# An antibody interface on the glycine cleavage system H protein

A glutamate projects from a helical stretch of the glycine cleavage system H protein of Saccharomycetales yeasts, and both chains of a designed antibody Fv meet around it. The structures and binding changes described here all come from computation, and none has been measured.

Target sequence: MFSSIAKSSTILSRSSFRLFLRAQSTNALTKTQLPFAYSPTGPASIKYTTQHEWLATHSDKTTFLGITKYAADALGDATYIELPEIDTEVEAGDSISSVESVKSASEIYFPIKGTVVEVNENLIENPQLINIDPMGSGWIAKIKIDDEKDLVSKDLLELEQYENYLKNHTEE

Starting Fv: VH: QVQLQESGPGLVKPSETLSLTCTVSGGSISSRGLIWTWIRQSPGKGLEWIGHILDGKYPSYNPSLKSRLTISIDTSKTQFSLKLSSVTAADTAIYYCVRYDYASKTEIWGQGTMVTVSS VL: DIQMTQSPSSLSASVGDRVTITCQASQDIYNFLNWYQQKPGKAPKLLIYDASNLQTGVPSRFSGSGSGTDFTFTISSLQPEDIATYFCQHKQWGQRAFGGGTKVEIK

Here is the predicted structure of the unmutated complex.
Amino acid sequence: MFSSIAKSSTILSRSSFRLFLRAQSTNALTKTQLPFAYSPTGPASIKYTTQHEWLATHSDKTTFLGITKYAADALGDATYIELPEIDTEVEAGDSISSVESVKSASEIYFPIKGTVVEVNENLIENPQLINIDPMGSGWIAKIKIDDEKDLVSKDLLELEQYENYLKNHTEE
Amino acid sequence: QVQLQESGPGLVKPSETLSLTCTVSGGSISSRGLIWTWIRQSPGKGLEWIGHILDGKYPSYNPSLKSRLTISIDTSKTQFSLKLSSVTAADTAIYYCVRYDYASKTEIWGQGTMVTVSS
Amino acid sequence: DIQMTQSPSSLSASVGDRVTITCQASQDIYNFLNWYQQKPGKAPKLLIYDASNLQTGVPSRFSGSGSGTDFTFTISSLQPEDIATYFCQHKQWGQRAFGGGTKVEIK
């Protein structure tokens, strides 16, 4: 899905080169915002997908979902987002949301099993919050995951692994 | 072009229910990306957001009015409505219906309708 | 809930003057702030959306700036047709609130 976002980023000017280098360091969670600050010590697990989603899982199995700074920049200014309904059961790999900009539209996937418990209703009216703070207040949904063991997967990346993935795949 | 027109009684007695209807012509009321809104304006409180329905399915109400307030949509009549129970003189105002398109960032306002709460 | 404090409540200025109006939010509203113009007997008109973006058809002498909690609206060169009341409005967390308004008059 986010391959279209990566294609969009390859159109960027010389300032994109500076953004690309700095974006590697900016795909970390914003520590003052709800996805990190939901618990006093922050999430127990922070994972990334090659489809440019991030997952911040807390000890009560509450998992915040969003898209990375890289993906938000490649998408462009968001104009609409379709959020999942509360209590929707999610299977691994399901598309649970879609986001649109003037340039493109992208599906947002969730990689493991869970149930949607909350959505960021601020995004419905203000989808540009995805661009303003994608790693914090631009979170998309809270999903109560079924089993924390599902987070232990080679397909789920730590931040450094994700940044290495970007470095090796955005030149395409 | 889409047009909005408020209708309802101009005079309501204290303790009764204020009921207003916004009739929408030239467009659909259930389209995604639209916010259907009630706003009022009085000399004592200026402009006050009453509440809205977002995408035809997500209501949100001003906390100060929430206990007395219902906003609803009738897609078959292309209308949305306001009911405010237990009115007092403080509810005397010009009432506007508004469509906000949050993708294009454009708005359409009705002309407003004056409602007086008086015995 | 989010309180909007708008200053000043009224001002007088000469044609050609720079006019500045401020709004302060009680908590972070990012750039989710609009500016409206209302002329007597008319519905409010949206001038600036999302803090700084000029609505289609609005003259370029109008501008907005700010983010977070502090916002400024500017008329770079006041014109006679700009006599109106100006309002800020936030749109955060599925709610809206307006500032108290600023009545702008010509000296």

Numbering runs sequentially along each chain, without an antibody numbering scheme. Binder residues are marked heavy-chain or light-chain, and all others belong to the target, including that glutamate, Glu125. Each mutant is made from and compared with the baseline, the best design so far.

## The light-chain rim and the central helix

The first mutant changes light-chain tyrosine 30 to asparagine in CDR-L1. The tyrosine hydrogen-bonds to Gln33 and Ser137 and lies against Leu129. The substitution is computed to be strongly unfavorable, and no reliable binding pose emerges. Asparagine can still form hydrogen bonds, but it probably lacks the reach and flat surface needed here.

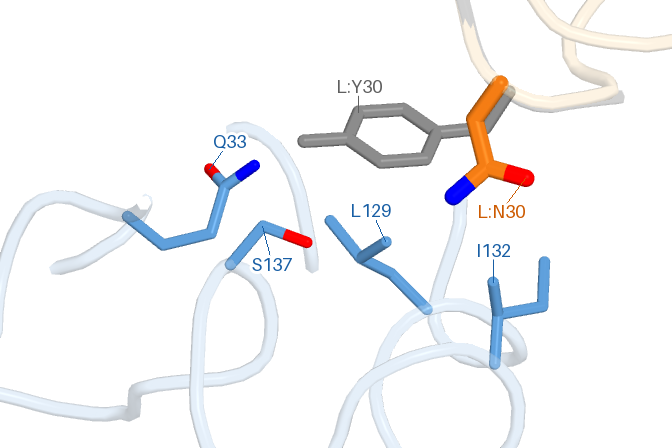
Light-chain tyrosine 30 to asparagine near Gln33, Leu129 and Ser137, with the old side chain gray, the new one orange and target residues blue. In every panel, a dashed line is a polar contact in that particular model; some don't hold up in repeat predictions, and the text doesn't count them.

In CDR-H3, heavy-chain tyrosine 102 to isoleucine replaces a ring resting on Tyr80, Ile124 and Glu125. This mutant performs about like the baseline in silico and is not kept. Isoleucine retains Ile124 and Glu125 and trades Tyr80 for Pro127, while light-chain Tyr30 stops packing against Ser137. A branched aliphatic group appears to be an adequate stand-in.

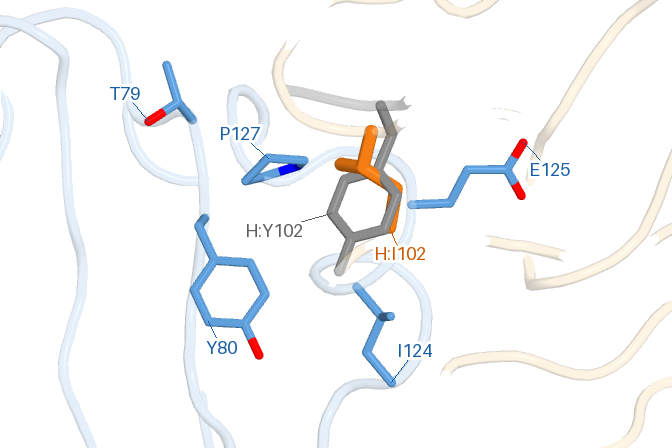
Heavy-chain tyrosine 102 to isoleucine beside Tyr80, Ile124, Glu125 and Pro127.

Light-chain lysine 91 to proline alters a CDR-L3 residue that lies against Glu125 and Asn126, with side-chain and backbone hydrogen bonds to the latter. The mutant underperforms badly in silico and cannot be placed with confidence. Proline has no hydrogen-bond donor and restricts the backbone, so it may both remove polar contacts and distort the loop.

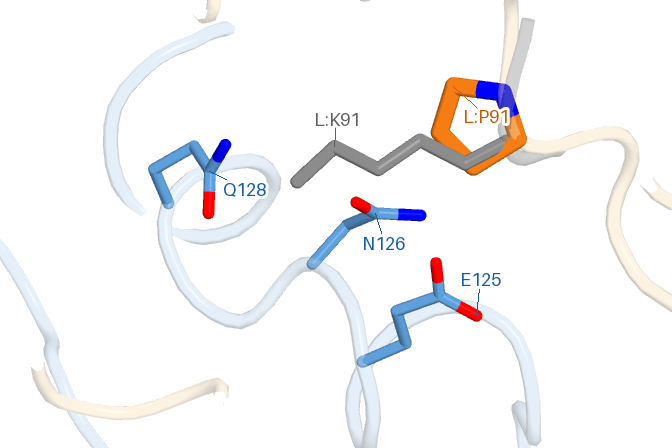
Light-chain lysine 91 to proline near Glu125 and Asn126.

The next mutant pairs light-chain tyrosine 30 to glutamate with light-chain glycine 94 to leucine. The tyrosine spans Gln33, Leu129 and Ser137, whereas the glycine makes no lasting target contact. Together they are computed to be highly unfavorable, leaving the pose uncertain. Losing the ring could suffice, and glutamate may also repel nearby Asp133, but the leucine's share is unknown.

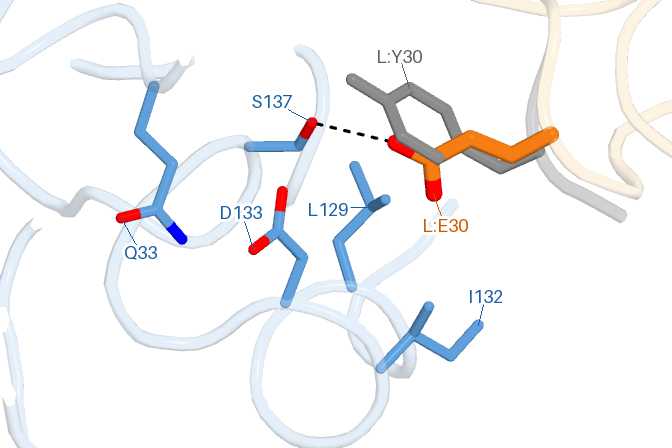
Light-chain tyrosine 30 to glutamate near Gln33, Leu129, Asp133 and Ser137.

## Aromatic side chains along the helix

Light-chain phenylalanine 32 to tryptophan enlarges a ring that covers Asn126, Gln128, Leu129 and Ile132. The computed effect is neutral, so the baseline stands. The pose shifts, with tryptophan now against Asn122, Asn126 and Leu129. CDR-H2 gains contacts with Glu121 and the Leu83 backbone, while other heavy-chain contacts with Glu100, Glu125 and Tyr80 disappear. Gains and losses seem to cancel.

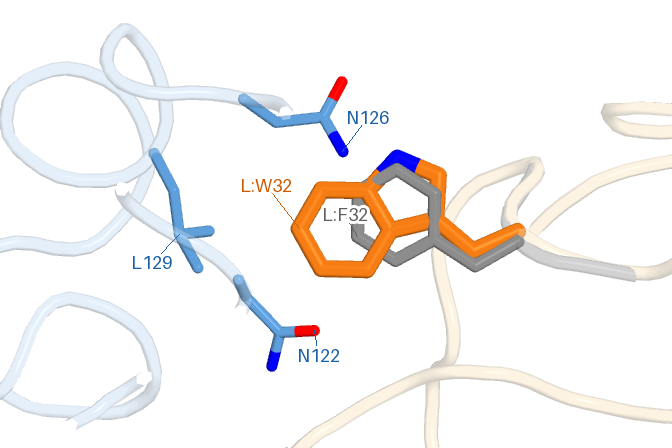
Light-chain phenylalanine 32 to tryptophan beside Asn122, Asn126 and Leu129.

Heavy-chain tyrosine 102 to tryptophan puts a larger ring at the position touching Tyr80, Ile124 and Glu125. In silico it underperforms by a wide margin, with no dependable pose. Since tyrosine and isoleucine both fit, the likely problem is too little room for an indole.

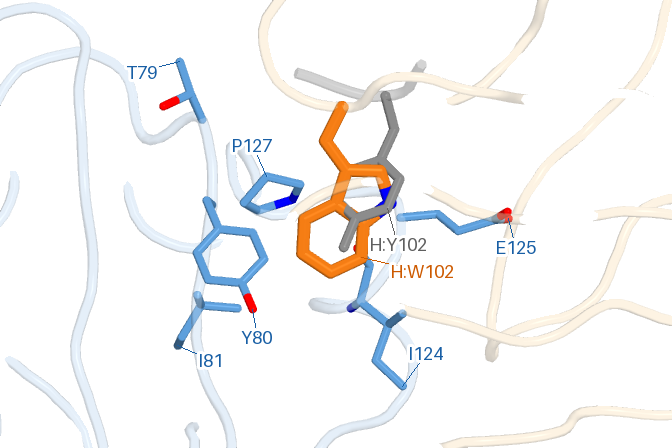
Heavy-chain tyrosine 102 to tryptophan near Tyr80, Ile124 and Glu125.

Heavy-chain aspartate 55 to glutamine comes together with light-chain tryptophan 93 to tyrosine. The aspartate only grazes Tyr80, and the tryptophan rests on Asn122, with a backbone hydrogen bond to it. The pair is computed to make little difference and is set aside. Glutamine hydrogen-bonds to Tyr80 and touches Ile124, the new tyrosine keeps only the backbone bond, and heavy-chain Tyr58 gains contacts with Leu83, Val119 and Glu121. Lost light-chain hydrogen bonds to Gln33 and Gln128 may offset the gains.

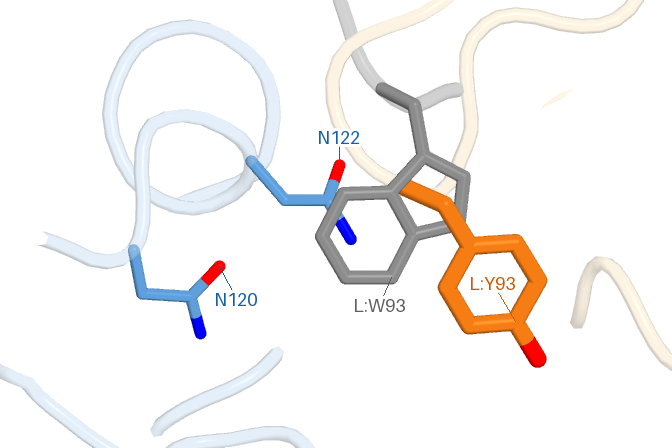
Light-chain tryptophan 93 to tyrosine near Asn120 and Asn122.

Light-chain tryptophan 93 to leucine removes that same ring from Asn122, with no accompanying substitution. This mutant outperforms the baseline in silico and replaces it. The backbone hydrogen bond survives, but the side-chain packing goes, so the contacts do not explain the gain. Possibly a smaller residue lets the loop settle more easily.

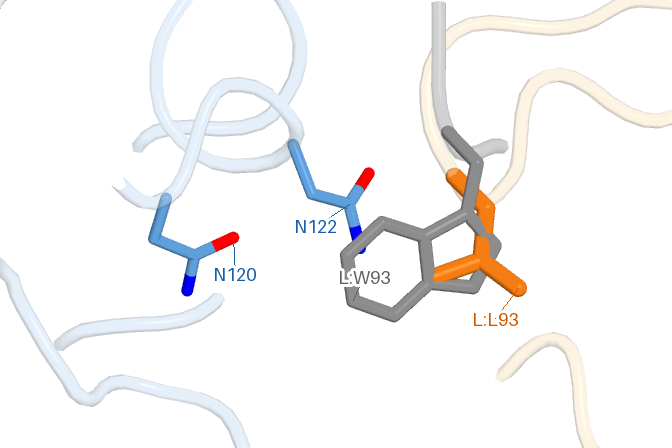
Light-chain tryptophan 93 to leucine near Asn120 and Asn122.

## Polar contacts on both chains

Light-chain tyrosine 30 to lysine is combined with light-chain glutamine 92 to histidine. In the current baseline, the tyrosine lies on Leu129 and Ile132 and hydrogen-bonds to Ser137, while the glutamine hydrogen-bonds to Asn122. The combination is computed to be very unfavorable, and its pose is unresolved. Either substitution could be responsible, although the result matches the earlier losses of this tyrosine.

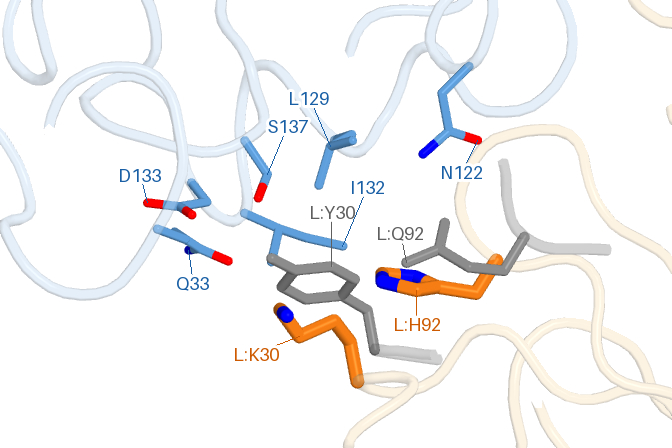
Light-chain tyrosine 30 to lysine and glutamine 92 to histidine near Asn122, Leu129, Ile132 and Ser137.

Heavy-chain arginine 32 to lysine and light-chain arginine 96 to tyrosine change two charged contacts at once. The first arginine lies on Tyr80 and forms a salt bridge with Glu100, and the second forms one with Glu125. The mutant greatly underperforms in silico. In a shifted pose, lysine bonds to the Leu83 backbone, and tyrosine packs against and hydrogen-bonds to Glu125. Neutral partners plausibly compensate poorly for the lost ion pairs, but the two effects cannot be separated.

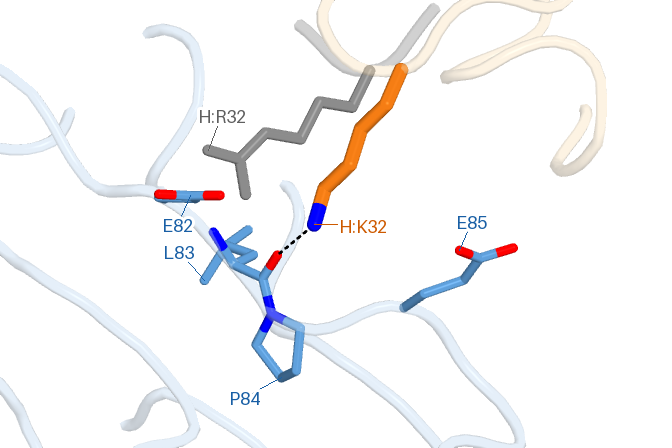
Heavy-chain arginine 32 to lysine near Glu82, Leu83, Pro84 and Glu85.

## Ile124, Glu125 and Asn126

Heavy-chain tyrosine 102 to isoleucine returns on the baseline carrying light-chain Leu93, where the tyrosine touches Tyr80 and Ile124. Again the computed change is negligible, and the baseline stays. Isoleucine contacts Ile124 and Pro127, apparently exchanging one nonpolar contact for a comparable one.

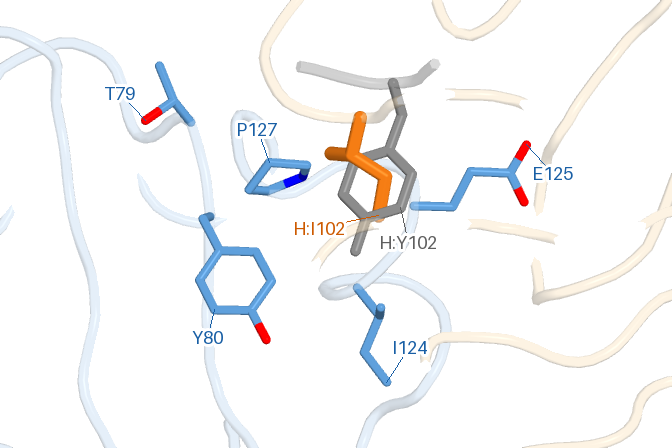
Heavy-chain tyrosine 102 to isoleucine beside Tyr80, Ile124 and Pro127.

Heavy-chain tyrosine 102 to isoleucine is now joined by light-chain lysine 91 to histidine. The tyrosine rests on Tyr80 and Ile124, and the lysine bonds to Asn126 through side chain and backbone. The pair is computed to be favorable, and both substitutions enter the baseline. Isoleucine lies against Ile124 and Glu125. Histidine preserves the Asn126 bonds and adds packing and a hydrogen bond with Glu125. Because isoleucine alone is neutral, the compact polar ring of histidine probably supplies the gain, though it may depend on the pairing.

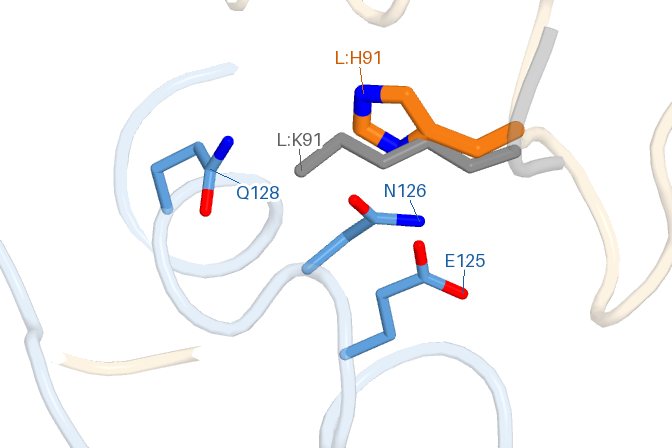
Light-chain lysine 91 to histidine beside Glu125, Asn126 and Gln128.

## The flank from Tyr80 to Glu121

In CDR-H2, heavy-chain tyrosine 58 to isoleucine replaces a ring lying across Glu121 and Ile124. The mutant ties with the baseline in silico and is not adopted. Isoleucine only brushes those residues, heavy-chain Ile102 leaves Ile124, and heavy-chain Lys57 loses its salt bridge with Glu85. Heavy-chain Arg32 gains a hydrogen bond to Tyr80. The tie suggests that this ring is dispensable.

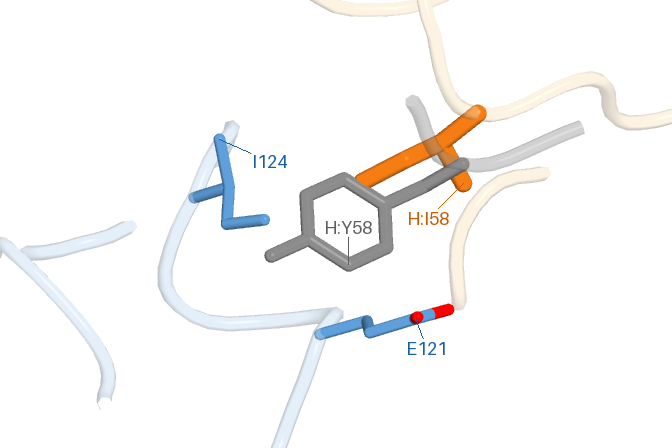
Heavy-chain tyrosine 58 to isoleucine near Glu121 and Ile124.

Heavy-chain arginine 32 to valine and isoleucine 35 to glutamate both fall in CDR-H1. The arginine engages Tyr80 and Glu100, and the isoleucine sits against Glu125. The computed outcome is sharply unfavorable, with no trustworthy pose. Valine cannot form a salt bridge, and the new glutamate would face a like charge. Either or both could explain the loss.

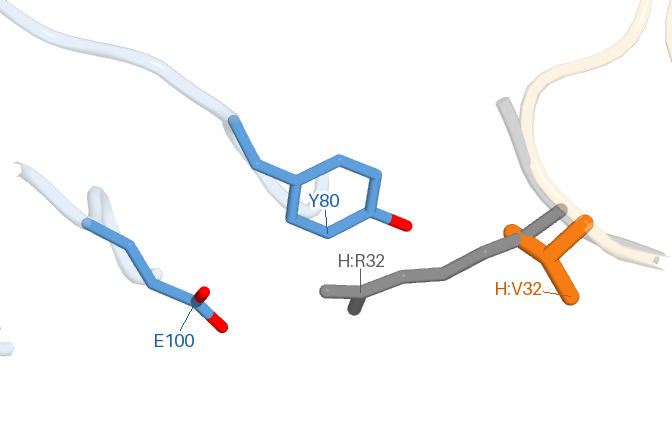
Heavy-chain arginine 32 to valine near Tyr80 and Glu100.

Light-chain glycine 94 to asparagine adds a side chain where CDR-L3 scarcely reaches Asn122. It outperforms the baseline in silico and is kept. Asparagine hydrogen-bonds to Glu121, and heavy-chain Arg32 gains a hydrogen bond to Tyr80. A short amide donor likely suits the nearby carboxylate, which glycine leaves unengaged.

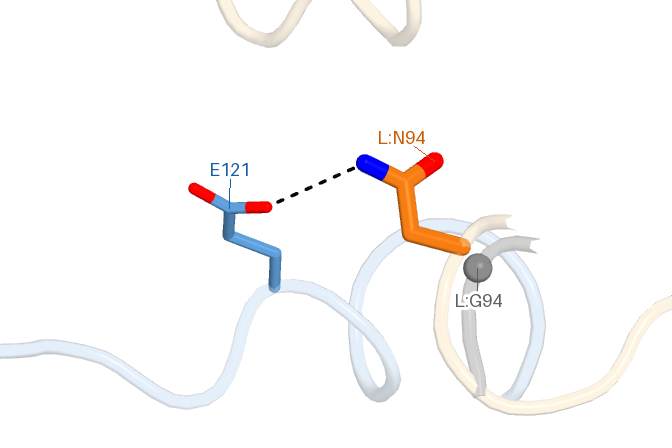
Light-chain glycine 94 to asparagine beside Glu121.

## What the target asks of a binder

The best design carries heavy-chain Ile102 and light-chain His91, Leu93 and Asn94. It far outperforms the starting Fv in silico, and its interface is predicted with confidence.

Final Fv: VH: QVQLQESGPGLVKPSETLSLTCTVSGGSISSRGLIWTWIRQSPGKGLEWIGHILDGKYPSYNPSLKSRLTISIDTSKTQFSLKLSSVTAADTAIYYCVRYDIASKTEIWGQGTMVTVSS VL: DIQMTQSPSSLSASVGDRVTITCQASQDIYNFLNWYQQKPGKAPKLLIYDASNLQTGVPSRFSGSGSGTDFTFTISSLQPEDIATYFCQHHQLNQRAFGGGTKVEIK

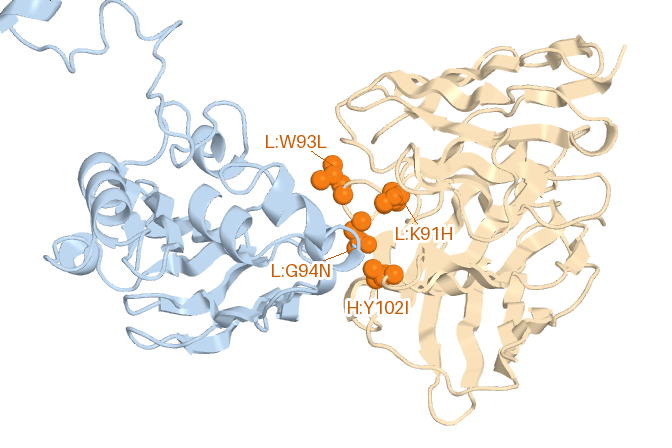
The final complex, with the target pale blue, the binder pale orange and the substituted side chains as orange spheres.

The predictions favor hydrogen-bond donors and positive charge facing the acidic helix. Light-chain Arg96 pairs with Glu125, light-chain His91 bridges Glu125 and Asn126, and light-chain Asn94 reaches Glu121. Asn122 is held by light-chain Gln92 and the backbone of light-chain residue 93, where leucine is preferred to tryptophan.

Around this polar center, they favor nonpolar surface of the right size. Leu129 and Ile132 are covered by light-chain Tyr30, whose hydroxyl can also bond to Asp133 and Ser137. Light-chain position 32 accepts phenylalanine or tryptophan, and heavy-chain position 102 takes tyrosine or isoleucine against Ile124.

The predictions disfavor replacing light-chain Tyr30 with the polar or charged residues tried, proline at light-chain 91, and tryptophan at heavy-chain 102. Removing heavy-chain Arg32 or light-chain Arg96, or placing an acid against Glu125, also looks risky, although that evidence comes only from paired substitutions.